Client: The target is a RiboL-PSP-HEPN domain-containing protein from Spirosoma, possibly just one domain of it: MTFRDLRDAYLSLLEDSALAELLLETVDIPFHRRTYIRTIFASIEGSIWLMKQVCLVAEKSPDSPEMPVSEYLLLSETDYSLKSNGDVRQQAKFLPLTDNLQFVAKVLNYRHSAGINLGVGTKGWENFQEAIKIRNRITHPKSSDDYAITDTEMQLCIKVSHWFNDLTKTFLTRLLINAGLDSTNEQTV

My starting design is a 65-residue minibinder: MIELFEAYMRRFRRLFDGIDSIEELAEFMLDALDYAERFRHFVFVDLNEFEPFFRSFIDRFRRRR

Co-folded model of the target and the binder:
Amino acid sequence: MTFRDLRDAYLSLLEDSALAELLLETVDIPFHRRTYIRTIFASIEGSIWLMKQVCLVAEKSPDSPEMPVSEYLLLSETDYSLKSNGDVRQQAKFLPLTDNLQFVAKVLNYRHSAGINLGVGTKGWENFQEAIKIRNRITHPKSSDDYAITDTEMQLCIKVSHWFNDLTKTFLTRLLINAGLDSTNEQTV
Amino acid sequence: MIELFEAYMRRFRRLFDGIDSIEELAEFMLDALDYAERFRHFVFVDLNEFEPFFRSFIDRFRRRR
Repeated sequence: MTFRDLRDAYLSLLEDSALAELLLETVDIPFHRRTYIRTIFASIEGSIWLMKQVCLVAEKSPDSPEMPVSEYLLLSETDYSLKSNGDVRQQAKFLPLTDNLQFVAKVLNYRHSAGINLGVGTKGWENFQEAIKIRNRITHPKSSDDYAITDTEMQLCIKVSHWFNDLTKTFLTRLLINAGLDSTNEQTV
Repeated sequence: MIELFEAYMRRFRRLFDGIDSIEELAEFMLDALDYAERFRHFVFVDLNEFEPFFRSFIDRFRRRR
């Protein structure tokens, strides 16, 4: 995985989210509401994956603390199992969305001083959990009524999108500050 | 409207061909997020302000190089 690959992946996630929001703001119909919700969660999950890749790429730095095998496997979304013939199989392993976000935030905070505060137990985190239920409902409905998104539910999902973007800005800003202090010391120029 | 957004995103993408570090990636991601938020704002407020903003953004980026 290269930095160019991560750039292109982030652009794709961002373009999709921005276009889904633009469509909804232009014409508010049920299809655009559901598309927005699906798209912002695909963006959140893709952004978490991208944060994991940043941690893996940064591990190659000579100044990085040693990474336990368990942390490496969770960041790489990899697991191993044993076949009946004794051969080792590598397979994908995925965490639930909330566990995944908590995990990657902890790694970023520990290894890169990212300053991410998820606010578990606060309104922002509660809104995130409620929005996940809405996404799950329209993915695994029990009736046709489950496809309908109320005005209140739309505003909640929009709030969650902004809440997650703010977390992303915090992470990225902290990375630049940490690196910028090393590379922009005015005494060395 | 959608076509305009996609055209500007393609021009924006070309500014970042040389990402070789986490710092450059982080800078790109912040700039991309800011650009997308401002583009949506201009679409609903005043499209005439967006082209000068985009030109200013490109100029700022080139000065950092």

How does it sit?

Consultant: Its first helix lies along the target's Leu11, Glu15, Ala18 and Leu19, and the following loop meets Phe3, Arg4 and Arg7. Its second helix covers a largely hydrophobic surface including the target's Tyr10, Leu172 and Leu176, and forms salt bridges to Lys169 and Glu21. All structures and binding effects here are computed, not measured.

Client: Taking that as the template, what does mutating phenylalanine 5 to isoleucine do?

Consultant: Predicted affinity decreases. Phe5, in the first helix, rests against the target's Glu15, Ala18 and Leu19, whereas the mutant cannot be placed reliably. A smaller, branched side chain probably covers that patch less well.

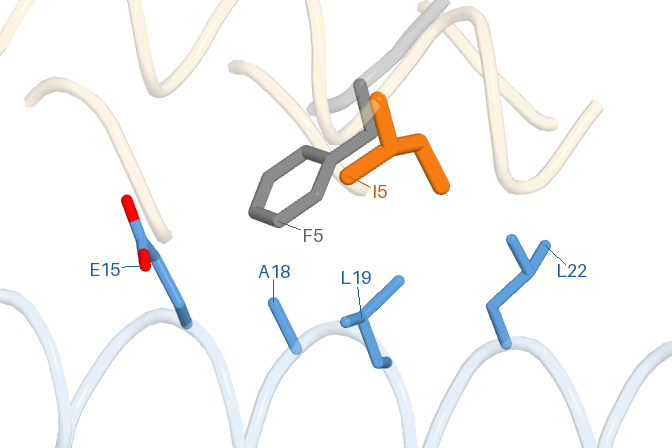
Phenylalanine 5 to isoleucine near the target's Glu15, Ala18, Leu19 and Leu22, with the old side chain gray, the new one orange and target residues blue. Dashes in these pictures mark polar contacts in a single prediction; the discussion ignores those that don't recur across predictions.

Client: And serine 21 to valine?

Consultant: That mutant scores below the template. Ser21, in the loop, only grazes the target's Phe3, and with valine the binding mode is uncertain. So faint a contact explains little; the loop may prefer a small polar residue.

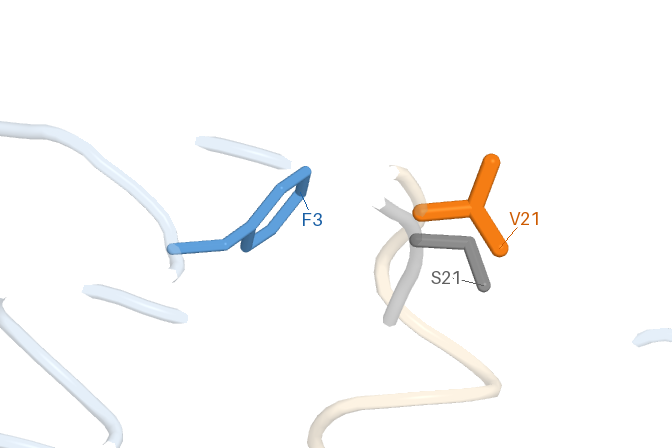
Serine 21 to valine beside the target's Phe3.

Client: What about phenylalanine 44 to lysine?

Consultant: Predicted affinity is about unchanged, so the template stays. Phe44, in the second helix, touches the target's Leu22 and Glu25, while lysine keeps only Glu25. The binder's Asp17 also loses a backbone hydrogen bond to the target's Arg4. Lysine's long chain may partly stand in for the ring.

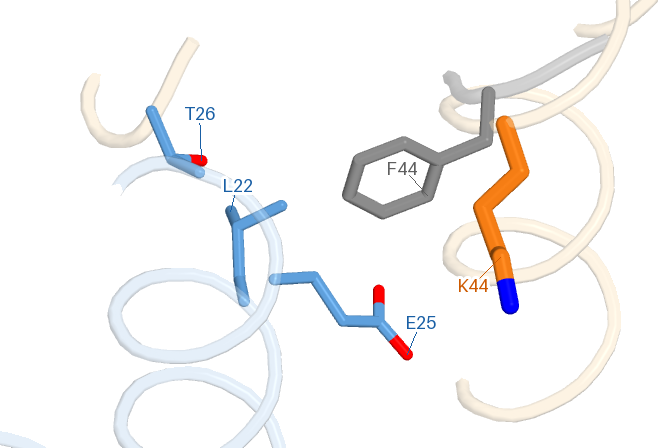
Phenylalanine 44 to lysine near the target's Leu22, Glu25 and Thr26.

Client: Isoleucine 19 to serine?

Consultant: It is less likely to bind, by the model. Ile19 nestles from the loop against the target's Phe3 and Arg7, and the mutant has no dependable pose. Serine presumably offers too little nonpolar surface for the ring and the arginine's carbon chain.

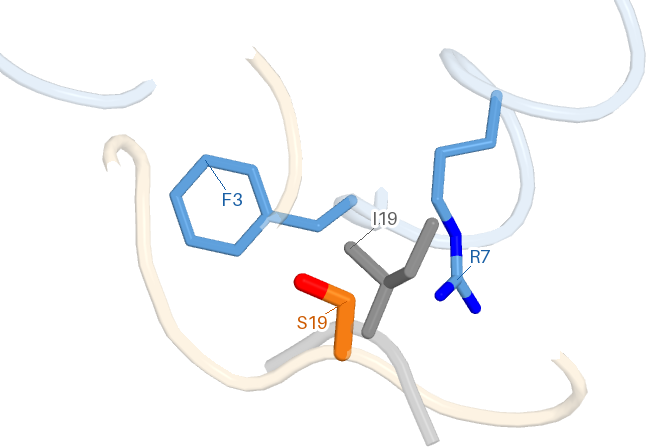
Isoleucine 19 to serine beside the target's Phe3 and Arg7.

Client: How does phenylalanine 44 to asparagine fare?

Consultant: Predicted affinity is lower. Where Phe44 meets the target's Leu22 and Glu25, this mutant yields no trustworthy arrangement. Short, neutral asparagine may lack the reach that phenylalanine and lysine share.

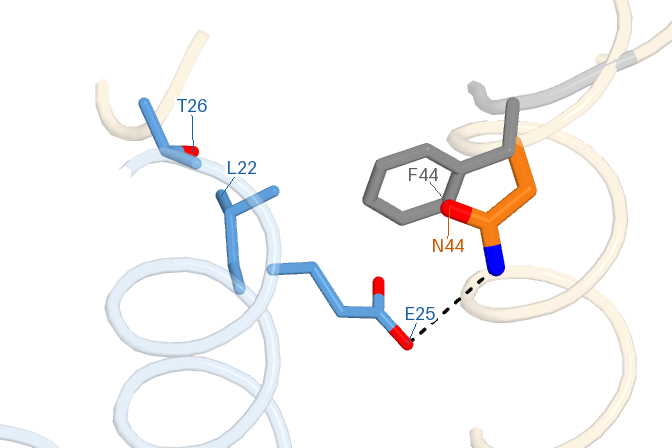
Phenylalanine 44 to asparagine near the target's Leu22, Glu25 and Thr26.

Client: And methionine 9 to lysine?

Consultant: It is expected to be a much weaker binder. Met9, in the first helix, leans on the target's Glu15, and the mutant finds no convincing fit. Although lysine could in principle pair with glutamate, the site seems to prefer a long, uncharged side chain.

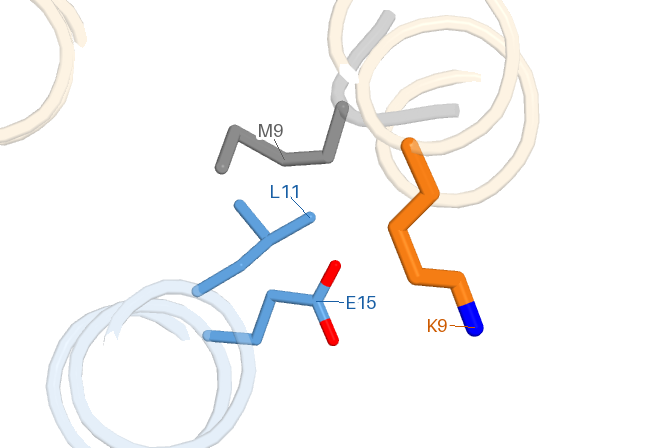
Methionine 9 to lysine near the target's Leu11 and Glu15.

Client: What happens with aspartate 20 to tyrosine?

Consultant: The mutant scores below the template. Asp20 just brushes the target's Phe3, and with tyrosine the placement is unclear. Perhaps a negative charge suits this loop, which faces the target's Arg4 and Arg7.

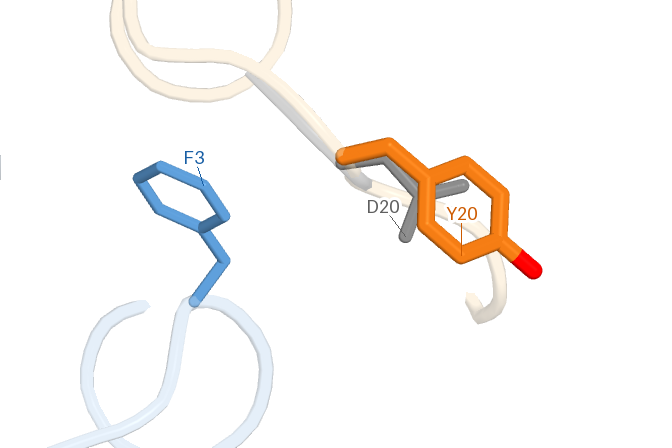
Aspartate 20 to tyrosine beside the target's Phe3.

Client: Phenylalanine 28 to leucine?

Consultant: Predicted affinity decreases. Phe28, in the second helix, lies against the target's Arg7 and Leu11; the leucine mutant cannot be positioned with confidence. Leucine is hydrophobic too, but lacks the broad aromatic face that probably suits the arginine.

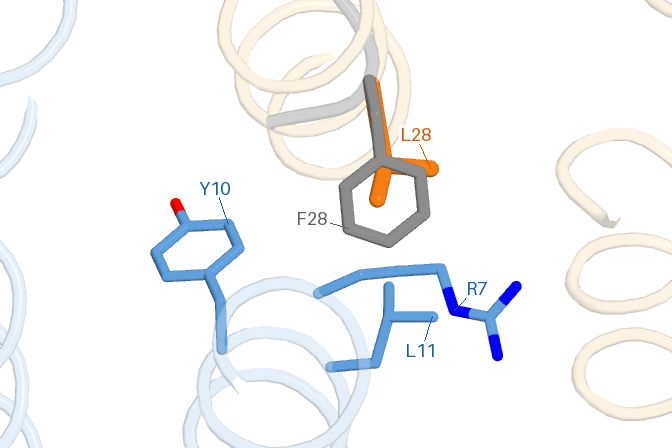
Phenylalanine 28 to leucine near the target's Arg7, Tyr10 and Leu11.

Client: What about glutamate 6 to arginine?

Consultant: Predicted affinity increases, and this mutant becomes the template. Either side chain only skims the target's Leu19 from the first helix. Meanwhile the binder's Arg13 loses its salt bridge to the target's Glu15 and nears the like-charged Arg7, so the contacts do not explain the gain. Reversing a negative charge near Glu15 may help.

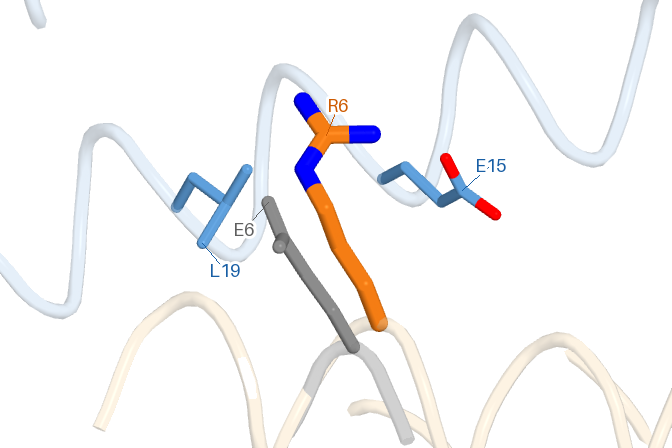
Glutamate 6 to arginine near the target's Glu15 and Leu19.

Client: And phenylalanine 5 to tryptophan?

Consultant: That is expected to be a weaker binder. Tryptophan keeps the target's Glu15 and Ala18 but gives up Leu19, and the binder's Met9 comes off Glu15. Taken with isoleucine, this suggests a site matched to phenylalanine's size and shape.

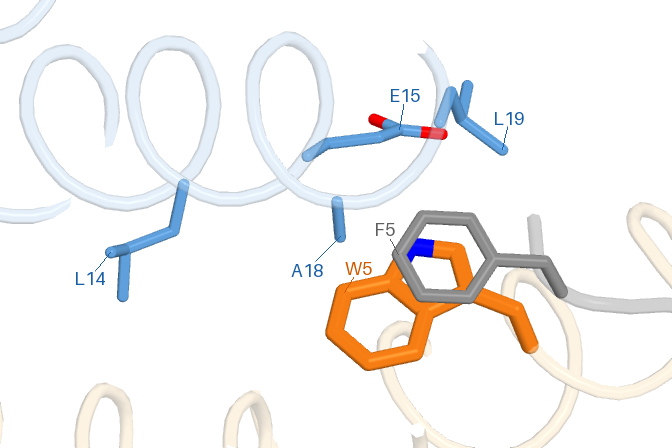
Phenylalanine 5 to tryptophan near the target's Leu14, Glu15, Ala18 and Leu19.

Client: How about isoleucine 22 to leucine?

Consultant: It scores above the template and replaces it. Both residues, early in the second helix, touch the target's Phe3. The loop, however, gains a backbone hydrogen bond from Asp17 to the target's Arg7 and a salt bridge from Asp20 to the target's Arg4. Leucine's different branching may let the loop settle closer.

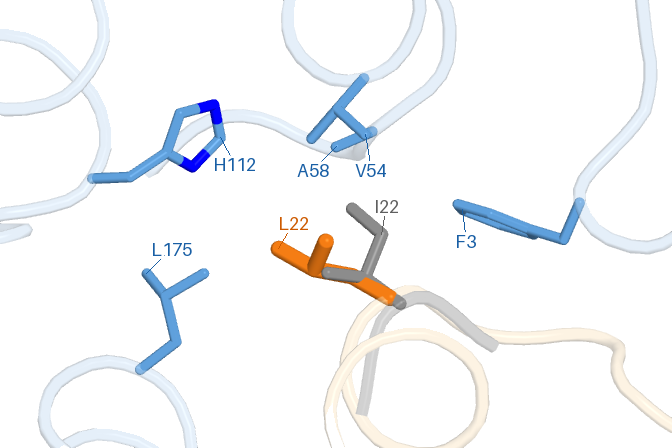
Isoleucine 22 to leucine near the target's Phe3, Val54, Ala58, His112 and Leu175.

Client: Glutamate 37 to serine?

Consultant: The mutant is more likely to bind, by the model, and is carried forward. Glu37, in the second helix, forms a salt bridge with the target's Lys169, while serine makes no lasting target contact. That leaves the gain unexplained, though exposed salt bridges often contribute little.

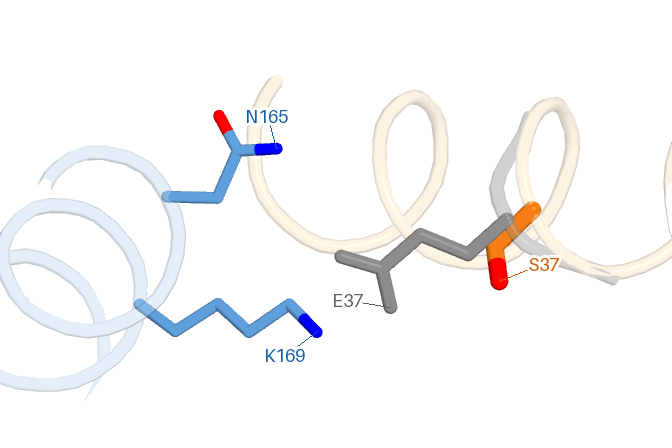
Glutamate 37 to serine near the target's Asn165 and Lys169.

Client: What does phenylalanine 44 to lysine do on this template?

Consultant: Predicted affinity is higher, and the mutation is kept. Lysine trades the ring's packing on the target's Leu22 and Glu25 for a salt bridge with Glu25. That pairing is absent in the earlier lysine mutant, so its benefit seems to depend on the rest of the binder.

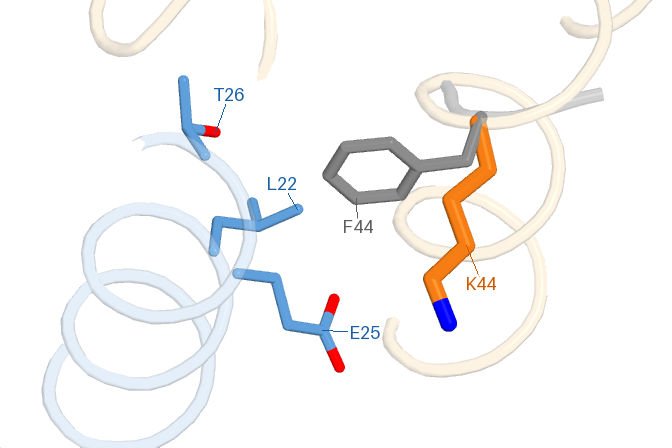
Phenylalanine 44 to lysine on the updated template, near the target's Leu22, Glu25 and Thr26.

Client: And proline 52 to alanine?

Consultant: It scores far below the template. Neither residue, in the third helix, keeps in touch with the target. Yet the binder's Phe39 and Arg40 leave the target's Leu22, while Arg40 picks up Ala18 and Met9 picks up Leu11. Proline may shape the fold that positions the binding helices.

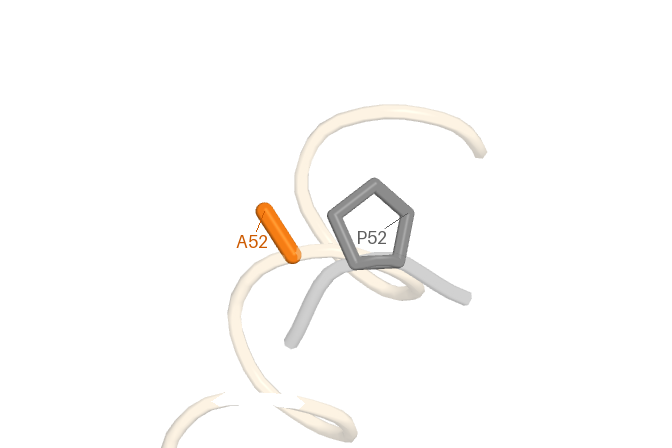
Proline 52 to alanine, with no target residue close enough to draw.

Client: Methionine 9 to valine?

Consultant: Predicted affinity is much lower. Valine contacts the target's Leu11 instead of Glu15. The binder's Phe12 gains Leu11, its Leu33 gains Tyr10 and its Asp17 forms a salt bridge with Arg7, but the loop loses backbone hydrogen bonds to the target's Arg4 and Arg7, plus the Asp20 salt bridge. The shorter side chain may shift how the binder sits.

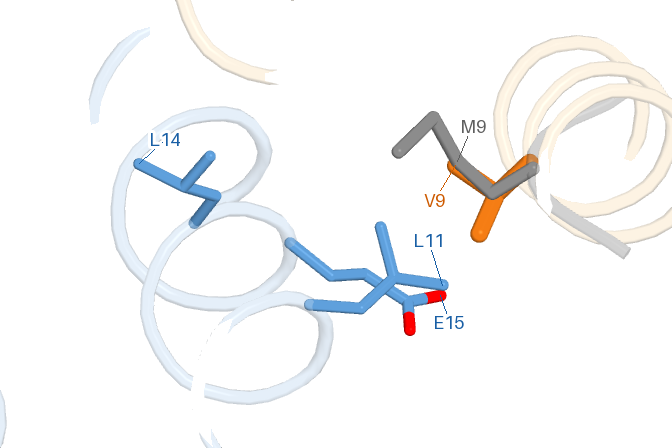
Methionine 9 to valine near the target's Leu11, Leu14 and Glu15.

Client: Which design comes out best?

Consultant: The one combining glutamate 6 to arginine, isoleucine 22 to leucine, glutamate 37 to serine and phenylalanine 44 to lysine. It scores far above the start, with a confidently predicted interface. Here Arg6 pairs with the target's Glu15, and the binder's Leu22 reaches Val54 and Leu175 as well as Phe3.

Its sequence is: MIELFRAYMRRFRRLFDGIDSLEELAEFMLDALDYASRFRHFVKVDLNEFEPFFRSFIDRFRRRR

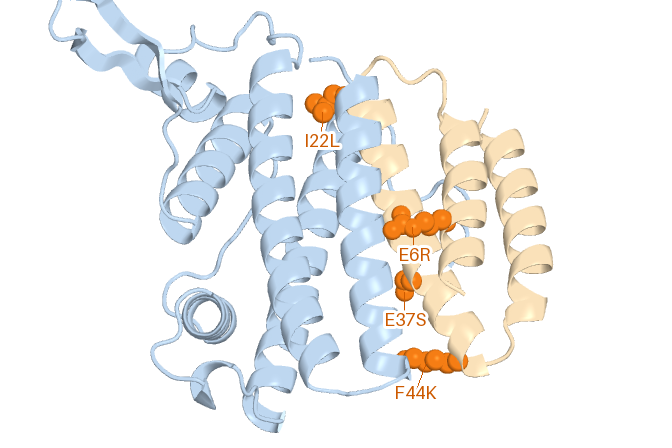
The final complex, with the target pale blue, the binder pale orange and side chains that differ from the start as orange spheres.

Client: So what does this target want from a binder?

Consultant: The predictions favor close-fitting nonpolar side chains: Phe5 over the target's Ala18 and Leu19, Met9 against Glu15, Ile19 and Leu22 on Phe3, and Phe28 against Arg7 and Leu11. The binder's Leu25, Met29 and Leu30 extend that surface, though no mutant tests them.

Around it, they favor complementary charges: Arg6 toward the target's Glu15, Asp20 toward Arg4 and, in the final setting, Lys44 toward Glu25. Position 37 does better with serine than with its salt bridge.

They disfavor resizing Phe5, shortening or charging Met9, shrinking Ile19 or Phe28, putting valine at 21, tyrosine at 20 or asparagine at 44, and swapping Pro52 for alanine, even though it lies away from the target.